Scientist: Which surface of the target, a DUF1330 domain-containing protein from Halobacteria, does this 63-residue minibinder cover?

The target sequence is MFEVVCGLVTSITIAEMSTETDSSRKGYALFLEEITDWESYLNDYLPVAAETIENHDGEVIVGHPDPEVIEGEWEHGMSVVIEFPSVADAQAWYDDPAYQEVKLIRVEACEYAHAVICPSFSPEDLPG

The starting binder is VSKSMKSGSRRKLRKRVKRQVKEAEKVIGEKGLPSYLFGMAEIAAEKLSEKAFKKFLEKLKAQ

The two are predicted to dock like this:
Amino acid sequence: MFEVVCGLVTSITIAEMSTETDSSRKGYALFLEEITDWESYLNDYLPVAAETIENHDGEVIVGHPDPEVIEGEWEHGMSVVIEFPSVADAQAWYDDPAYQEVKLIRVEACEYAHAVICPSFSPEDLPG
Amino acid sequence: VSKSMKSGSRRKLRKRVKRQVKEAEKVIGEKGLPSYLFGMAEIAAEKLSEKAFKKFLEKLKAQ
């Protein structure tokens, strides 16, 4: 249907994908984990992870080992938020072989380890 | 039982943590390391043995 206006429709489709990966929309890596081996986490994982985060222009904006639980279960949950220039940058960081070499150290240092990547909030993402 | 830690032992722990945090903060500041490491220094002082904390400082200095 939109083949007739190929440049406009293609640009709109590409622009929407580019907007979601645009440097104007930050990407966030969120971690929730219960650390049981603090020495491995702090001495073997964190120095390498910190370097890889910096190399991808990431900034750790939350890092708290035991945040105040407002409701629900969050017991002893190390809570981390890493801000990147975009979702693409966050994904590139996670997929970096240098990070992947130490990722298992983090996971094995934890009773549980959960991680997600999501973009910054945009009203355009809301239904309706 | 984890609650058997005596008040004198808590005071010694708090004094050691304070000294260790100041030492790590000095390294972080002098090397211009990322600011979130100030929070990690507090965690390291609280969670690590003295031996493991020395390794933490060595890792900071090597950055």

Colleague: It covers a helical stretch from target Trp38 to Glu54, which mixes hydrophobic and acidic side chains, along with nearby strand residues Val60 and Met78 and loop residue Pro65. All the structures and outcomes here are computed, and none has been measured experimentally.

Scientist: Ala52, in binder helix 3, rests against target Glu39 and makes a backbone hydrogen bond to Asn43. Does A52T undermine what the starting design does well?

Colleague: Yes, it is predicted to undermine it severely, so the start remains the incumbent. Thr52 keeps both contacts, but binder Phe56 and Lys59 lose theirs, while binder Pro34 and Tyr36 gain packing around target Ala50. Threonine's branching near the backbone suits helices poorly and may shift the fit.

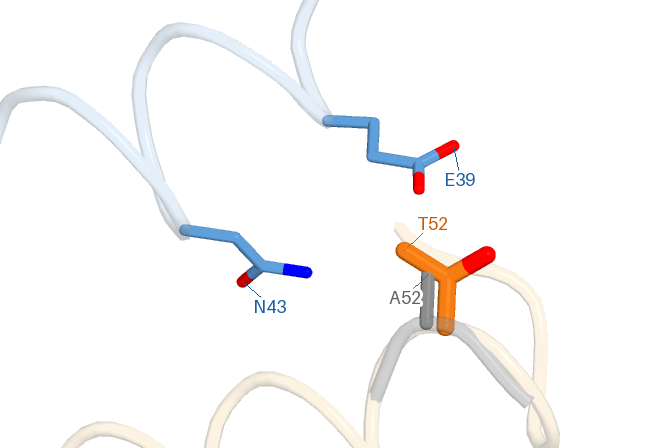
A52T beside target Glu39 and Asn43, with the old side chain gray, the new one orange and target residues blue. In every panel, a dashed line is a polar contact in that particular model; only those that persist from model to model count as bonds in the text.

Scientist: Binder Ala62, in helix 3, has no lasting target contact. Is A62S better, worse or the same?

Colleague: About the same in the predictions, so the incumbent stays. Serine doesn't engage the target either, which probably explains it.

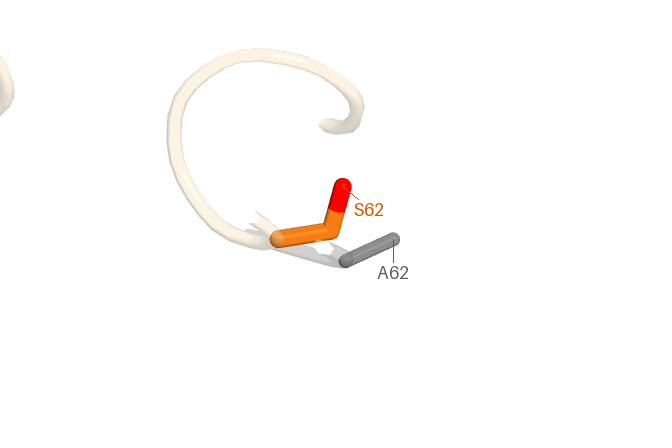
A62S, with no target residue near enough to draw.

Scientist: Binder Leu48, in the loop between helices 2 and 3, nestles against target Trp38, Glu39 and Leu42. Does L48Y enhance binding?

Colleague: No, it sharply reduces predicted binding. The mutant cannot be placed reliably on the target, so its contacts are unknown. The aromatic ring may be too bulky for leucine's place.

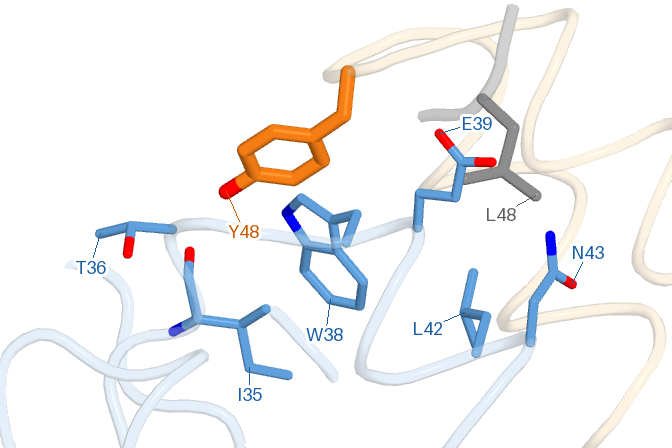
L48Y laid onto the incumbent's pose, near target residues including Trp38, Glu39, Leu42 and Asn43.

Scientist: Evaluate L48I, facing those same three target residues: better binder, worse binder or equivalent?

Colleague: A far worse binder, as modelled. Ile48 still reaches target Trp38 and Leu42 but loses Glu39. Isoleucine matches leucine in size and is also hydrophobic, so shape appears to matter here.

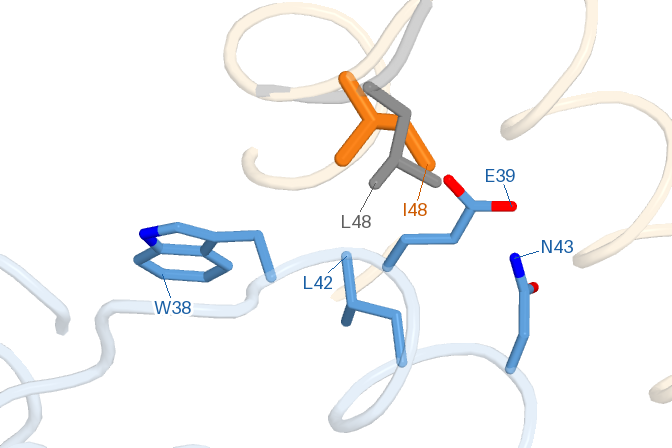
L48I with target Trp38, Glu39, Leu42 and Asn43.

Scientist: Binder Lys26, in helix 1, has no stable target contact, while Lys47, in helix 2, lies against target Trp38. What do K26E and K47F together do to affinity?

Colleague: They lower predicted affinity. Glu26 stays off the target and Phe47 still meets Trp38, so the contacts don't explain the drop, and either change could be responsible.

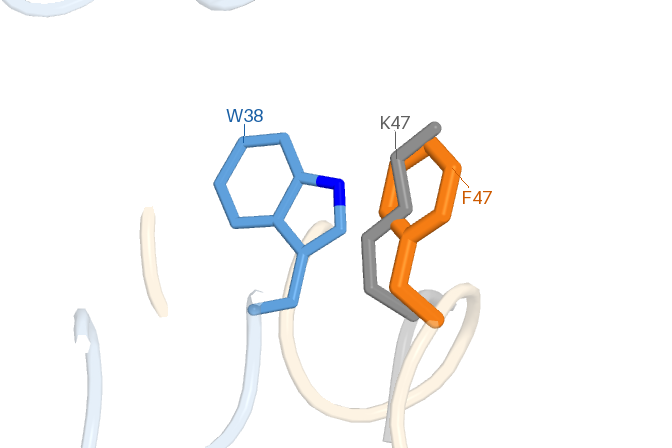
K47F beside target Trp38.

Scientist: Binder Leu37, in helix 2, only grazes target Leu46. Does L37I, paired with L48D at the loop's contact with target Trp38, Glu39 and Leu42, undermine the incumbent?

Colleague: Yes, heavily, according to the predictions, and no dependable bound arrangement emerges. Aspartate would put a negative charge beside target Glu39 and remove hydrophobic packing. That is a plausible cause, although L37I may contribute.

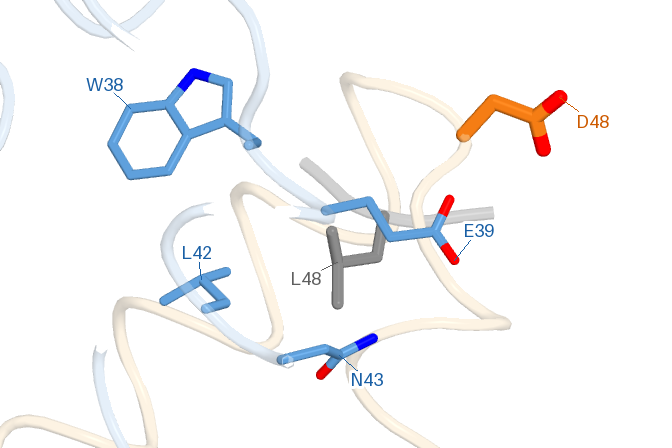
L48D overlaid on the incumbent's pose, with target Trp38, Glu39, Leu42 and Asn43.

Scientist: Binder Lys59, in helix 3, leans on target Pro47. Is K59T combined with the loop change L48Y better, worse or the same?

Colleague: Far worse by prediction, with the binder's placement uncertain. L48Y does that alone, so we learn only that K59T doesn't rescue it.

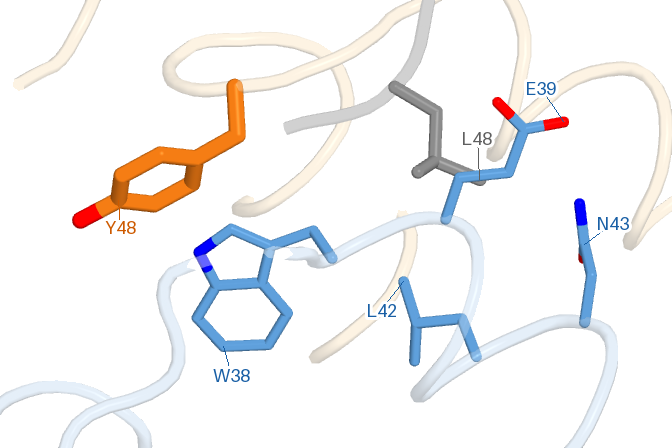
L48Y from the double mutant, laid onto the incumbent's pose beside target Trp38, Glu39, Leu42 and Asn43.

Scientist: Binder Phe56, in helix 3, makes a backbone hydrogen bond to target Asn43, next to the patch that binder Leu48 covers. Does L48V with F56S enhance binding?

Colleague: No, expected binding falls steeply, and there is no trustworthy pose. Both side chains shrink, perhaps leaving too little hydrophobic surface against the target helix, but their effects can't be separated.

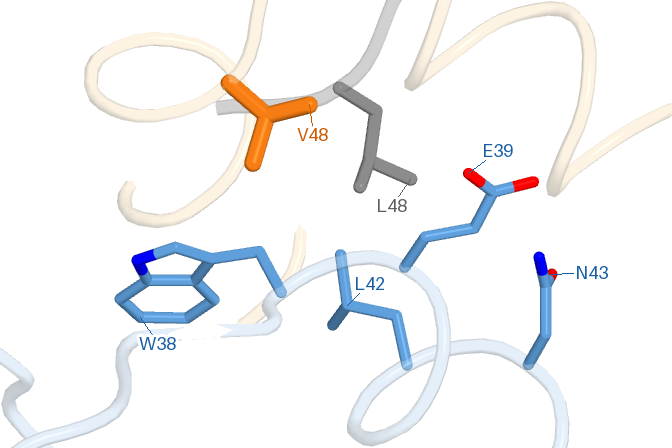
L48V with target Trp38, Glu39, Leu42 and Asn43.

Scientist: Binder Ile43, in helix 2, touches target Trp38 and Pro65, sharing Trp38 with binder Leu48. How do you evaluate I43R with L48P?

Colleague: As a far worse predicted binder, without a settled position on the target. Arginine brings charge to a hydrophobic contact and proline restricts the loop's backbone, so either might spoil the fit.

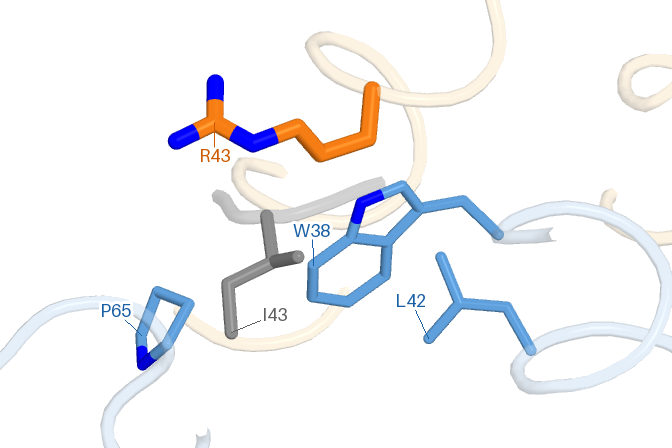
I43R superimposed on the incumbent's pose, with target Trp38, Leu42 and Pro65.

Scientist: F56Y adds a hydroxyl to the binder residue whose backbone bonds to target Asn43. What does that do to affinity?

Colleague: It lowers computed affinity greatly. Tyr56 lies against target Leu42 and loses the hydrogen bond, while binder Lys59 moves from target Pro47 to Asn43. Accommodating the hydroxyl may displace helix 3.

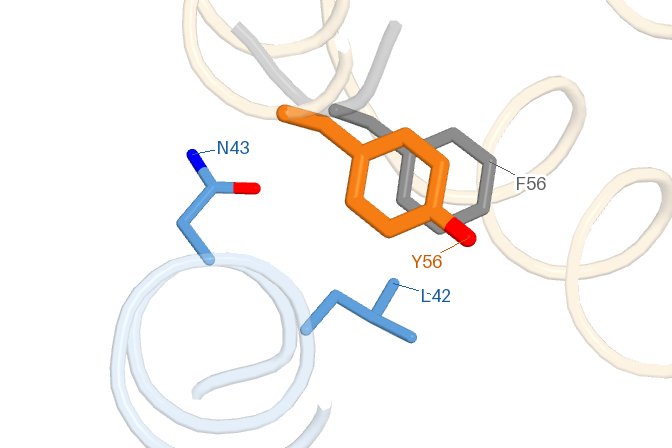
F56Y beside target Leu42 and Asn43.

Scientist: I43Y alters the binder's contact with target Trp38 and Pro65, and A52T its contact with Glu39 and Asn43. Does the pair undermine the incumbent?

Colleague: Yes, the predicted loss is large, and the binding geometry is unresolved. A52T is very damaging alone, so although tyrosine might crowd its site, this mutant doesn't establish that.

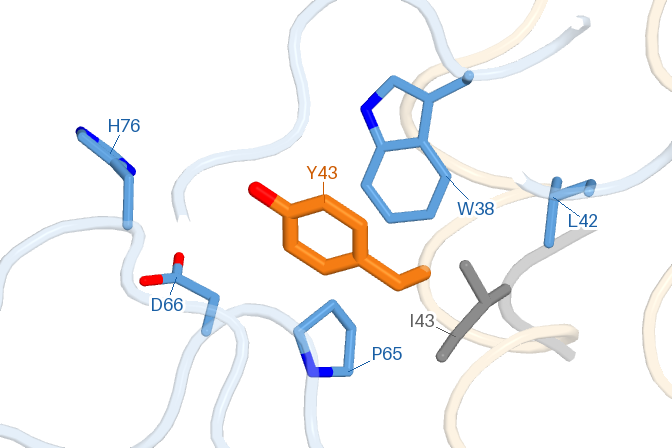
I43Y with target Trp38, Leu42, Pro65, Asp66 and His76.

Scientist: Binder Tyr36, in helix 2, sits against target Val60. Is Y36W better, worse or the same?

Colleague: Better in the predictions, and it becomes the incumbent. Trp36 keeps target Val60, adds Leu46, Ala50, Ile53 and Glu59, and hydrogen-bonds to Glu54, which binder Pro34 now touches too. The larger ring seems to bridge the target's helix and strand while offering its NH to an acidic neighbour. Binder Phe56 loses its bond to target Asn43, so that bond alone appears dispensable.

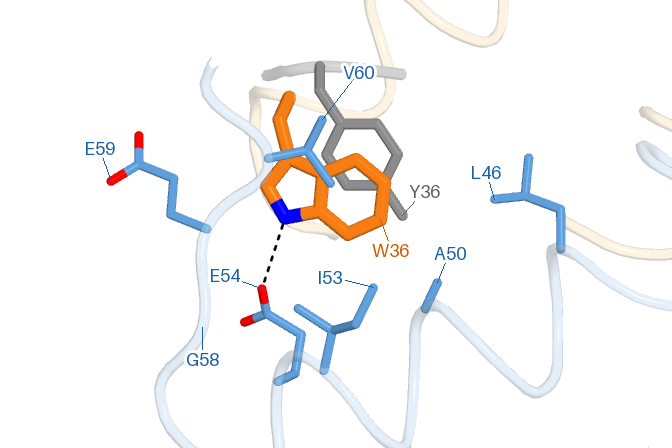
Y36W among target Leu46, Ala50, Ile53, Glu54, Gly58, Glu59 and Val60.

Scientist: Binder Met40, in helix 2, contacts target Leu46 and Met78, and binder Ala52 meets Glu39 and Asn43. With Trp36 in place, do M40F and A52E enhance binding?

Colleague: Yes, they enhance predicted binding, and both join the incumbent. Phe40 keeps methionine's partners and adds target Val60. Glu52 retains alanine's contacts, though it brings a like charge close to Glu39. Binder Lys55 gains packing with target Asn43, Phe56 regains its hydrogen bond there, and binder Gln63 reaches target Pro47. The ring may fill the hydrophobic patch more fully, and glutamate suits a helix better than threonine does, but neither change can be credited alone.

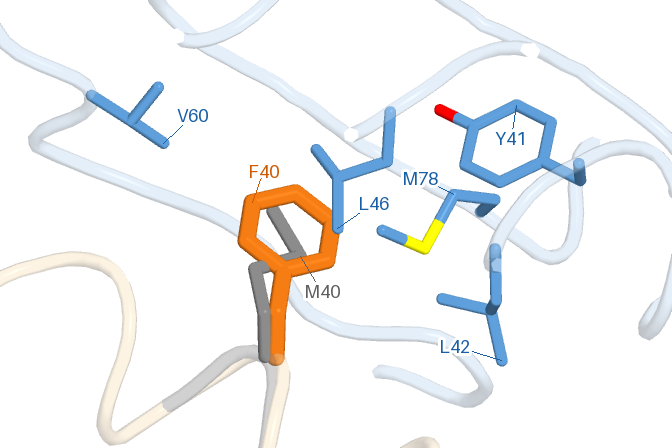
M40F with target Tyr41, Leu42, Leu46, Val60 and Met78.

Scientist: Binder Phe56 now touches target Leu42 besides bonding to Asn43, and binder Leu48 still covers Trp38, Glu39 and Leu42. Evaluate L48N with F56H.

Colleague: A far worse binder by computation, with no reliable docking. Both replacements are more polar, which probably weakens the hydrophobic cover around target Leu42.

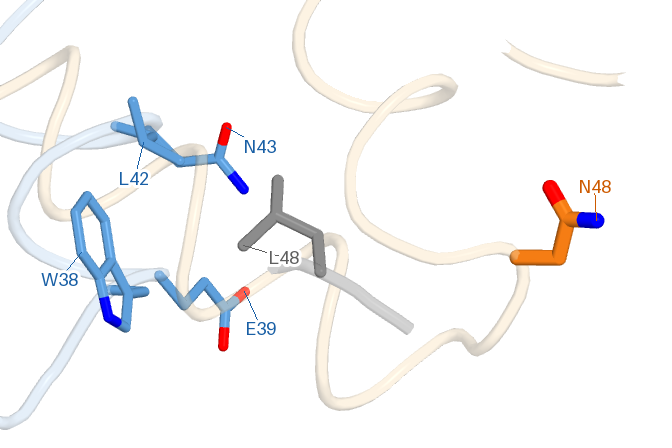
L48N laid onto the incumbent's pose, with target Trp38, Glu39, Leu42 and Asn43.

Scientist: At those same two binder positions flanking target Leu42, what do L48R and F56W do to affinity?

Colleague: They lower predicted affinity drastically. Arg48 keeps target Glu39 and Leu42 but loses Trp38, while Trp56 touches Leu42 and hydrogen-bonds to its backbone. Binder Leu37 gains target Ala50, and binder Lys59 forms a salt bridge with Asp44. However, binder Trp36 loses its bond to Glu54, and binder Glu52 loses its packing and hydrogen bond. The two larger side chains may push the interface out of register.

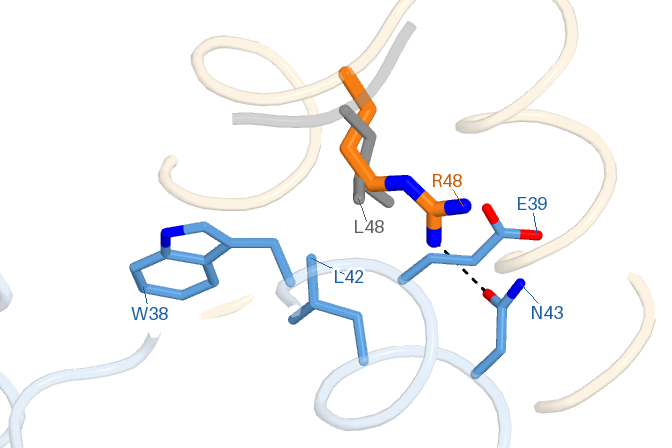
L48R with target Trp38, Glu39, Leu42 and Asn43.

Scientist: Binder Ser7, in helix 1, makes no persistent target contact. Does S7K undermine the incumbent?

Colleague: No, it roughly keeps pace in the predictions, and isn't carried forward. Lys7 also stays clear of the target, presumably why the added charge matters little.

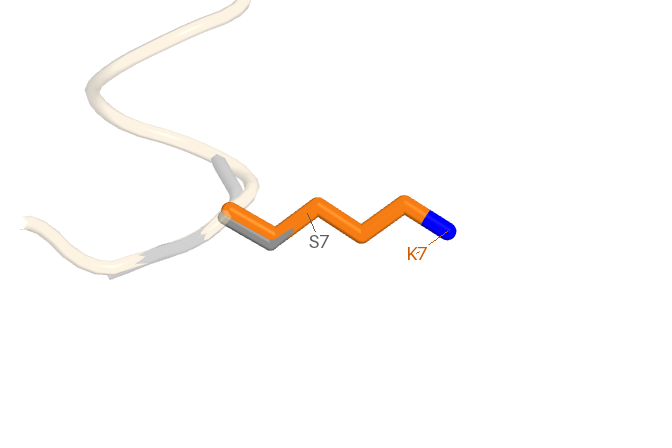
S7K, with no target residue close enough to show.

Scientist: Which design is best overall?

Colleague: The one carrying Y36W, M40F and A52E. It is predicted to bind far better than the start, and its interface is modelled with confidence.

Its sequence is VSKSMKSGSRRKLRKRVKRQVKEAEKVIGEKGLPSWLFGFAEIAAEKLSEKEFKKFLEKLKAQ

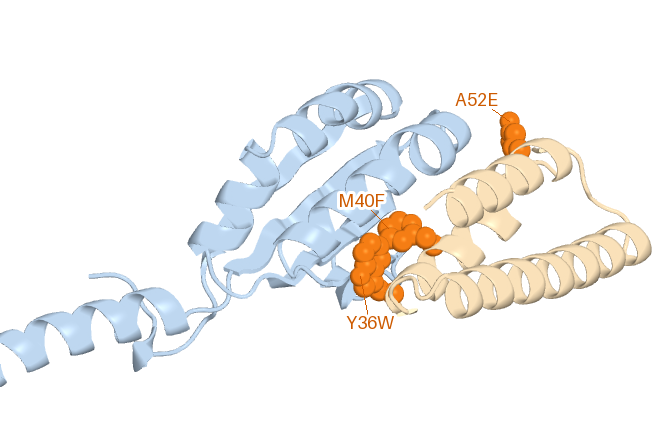
The final complex, with the target pale blue, the binder pale orange and side chains that differ from the start as orange spheres.

Scientist: So what does this target want from a binder?

Colleague: The predictions favor large aromatics on binder helix 2. Tryptophan at 36 spans target Ala50, Ile53 and Val60 and bonds to Glu54. Phenylalanine at 40, favored together with Glu52, covers target Leu46, Val60 and Met78. Around target Trp38 and Leu42, they favor keeping closely fitting hydrophobic side chains: binder Leu48, Phe56 and, on evidence only from paired changes, Ile43.

They argue against replacing binder Leu48, even with isoleucine, since every mutant lacking it fares far worse. They also disfavor threonine at 52, tyrosine at 56, and K26E paired with K47F. Away from the interface, the changes at binder positions 7 and 62 make little predicted difference.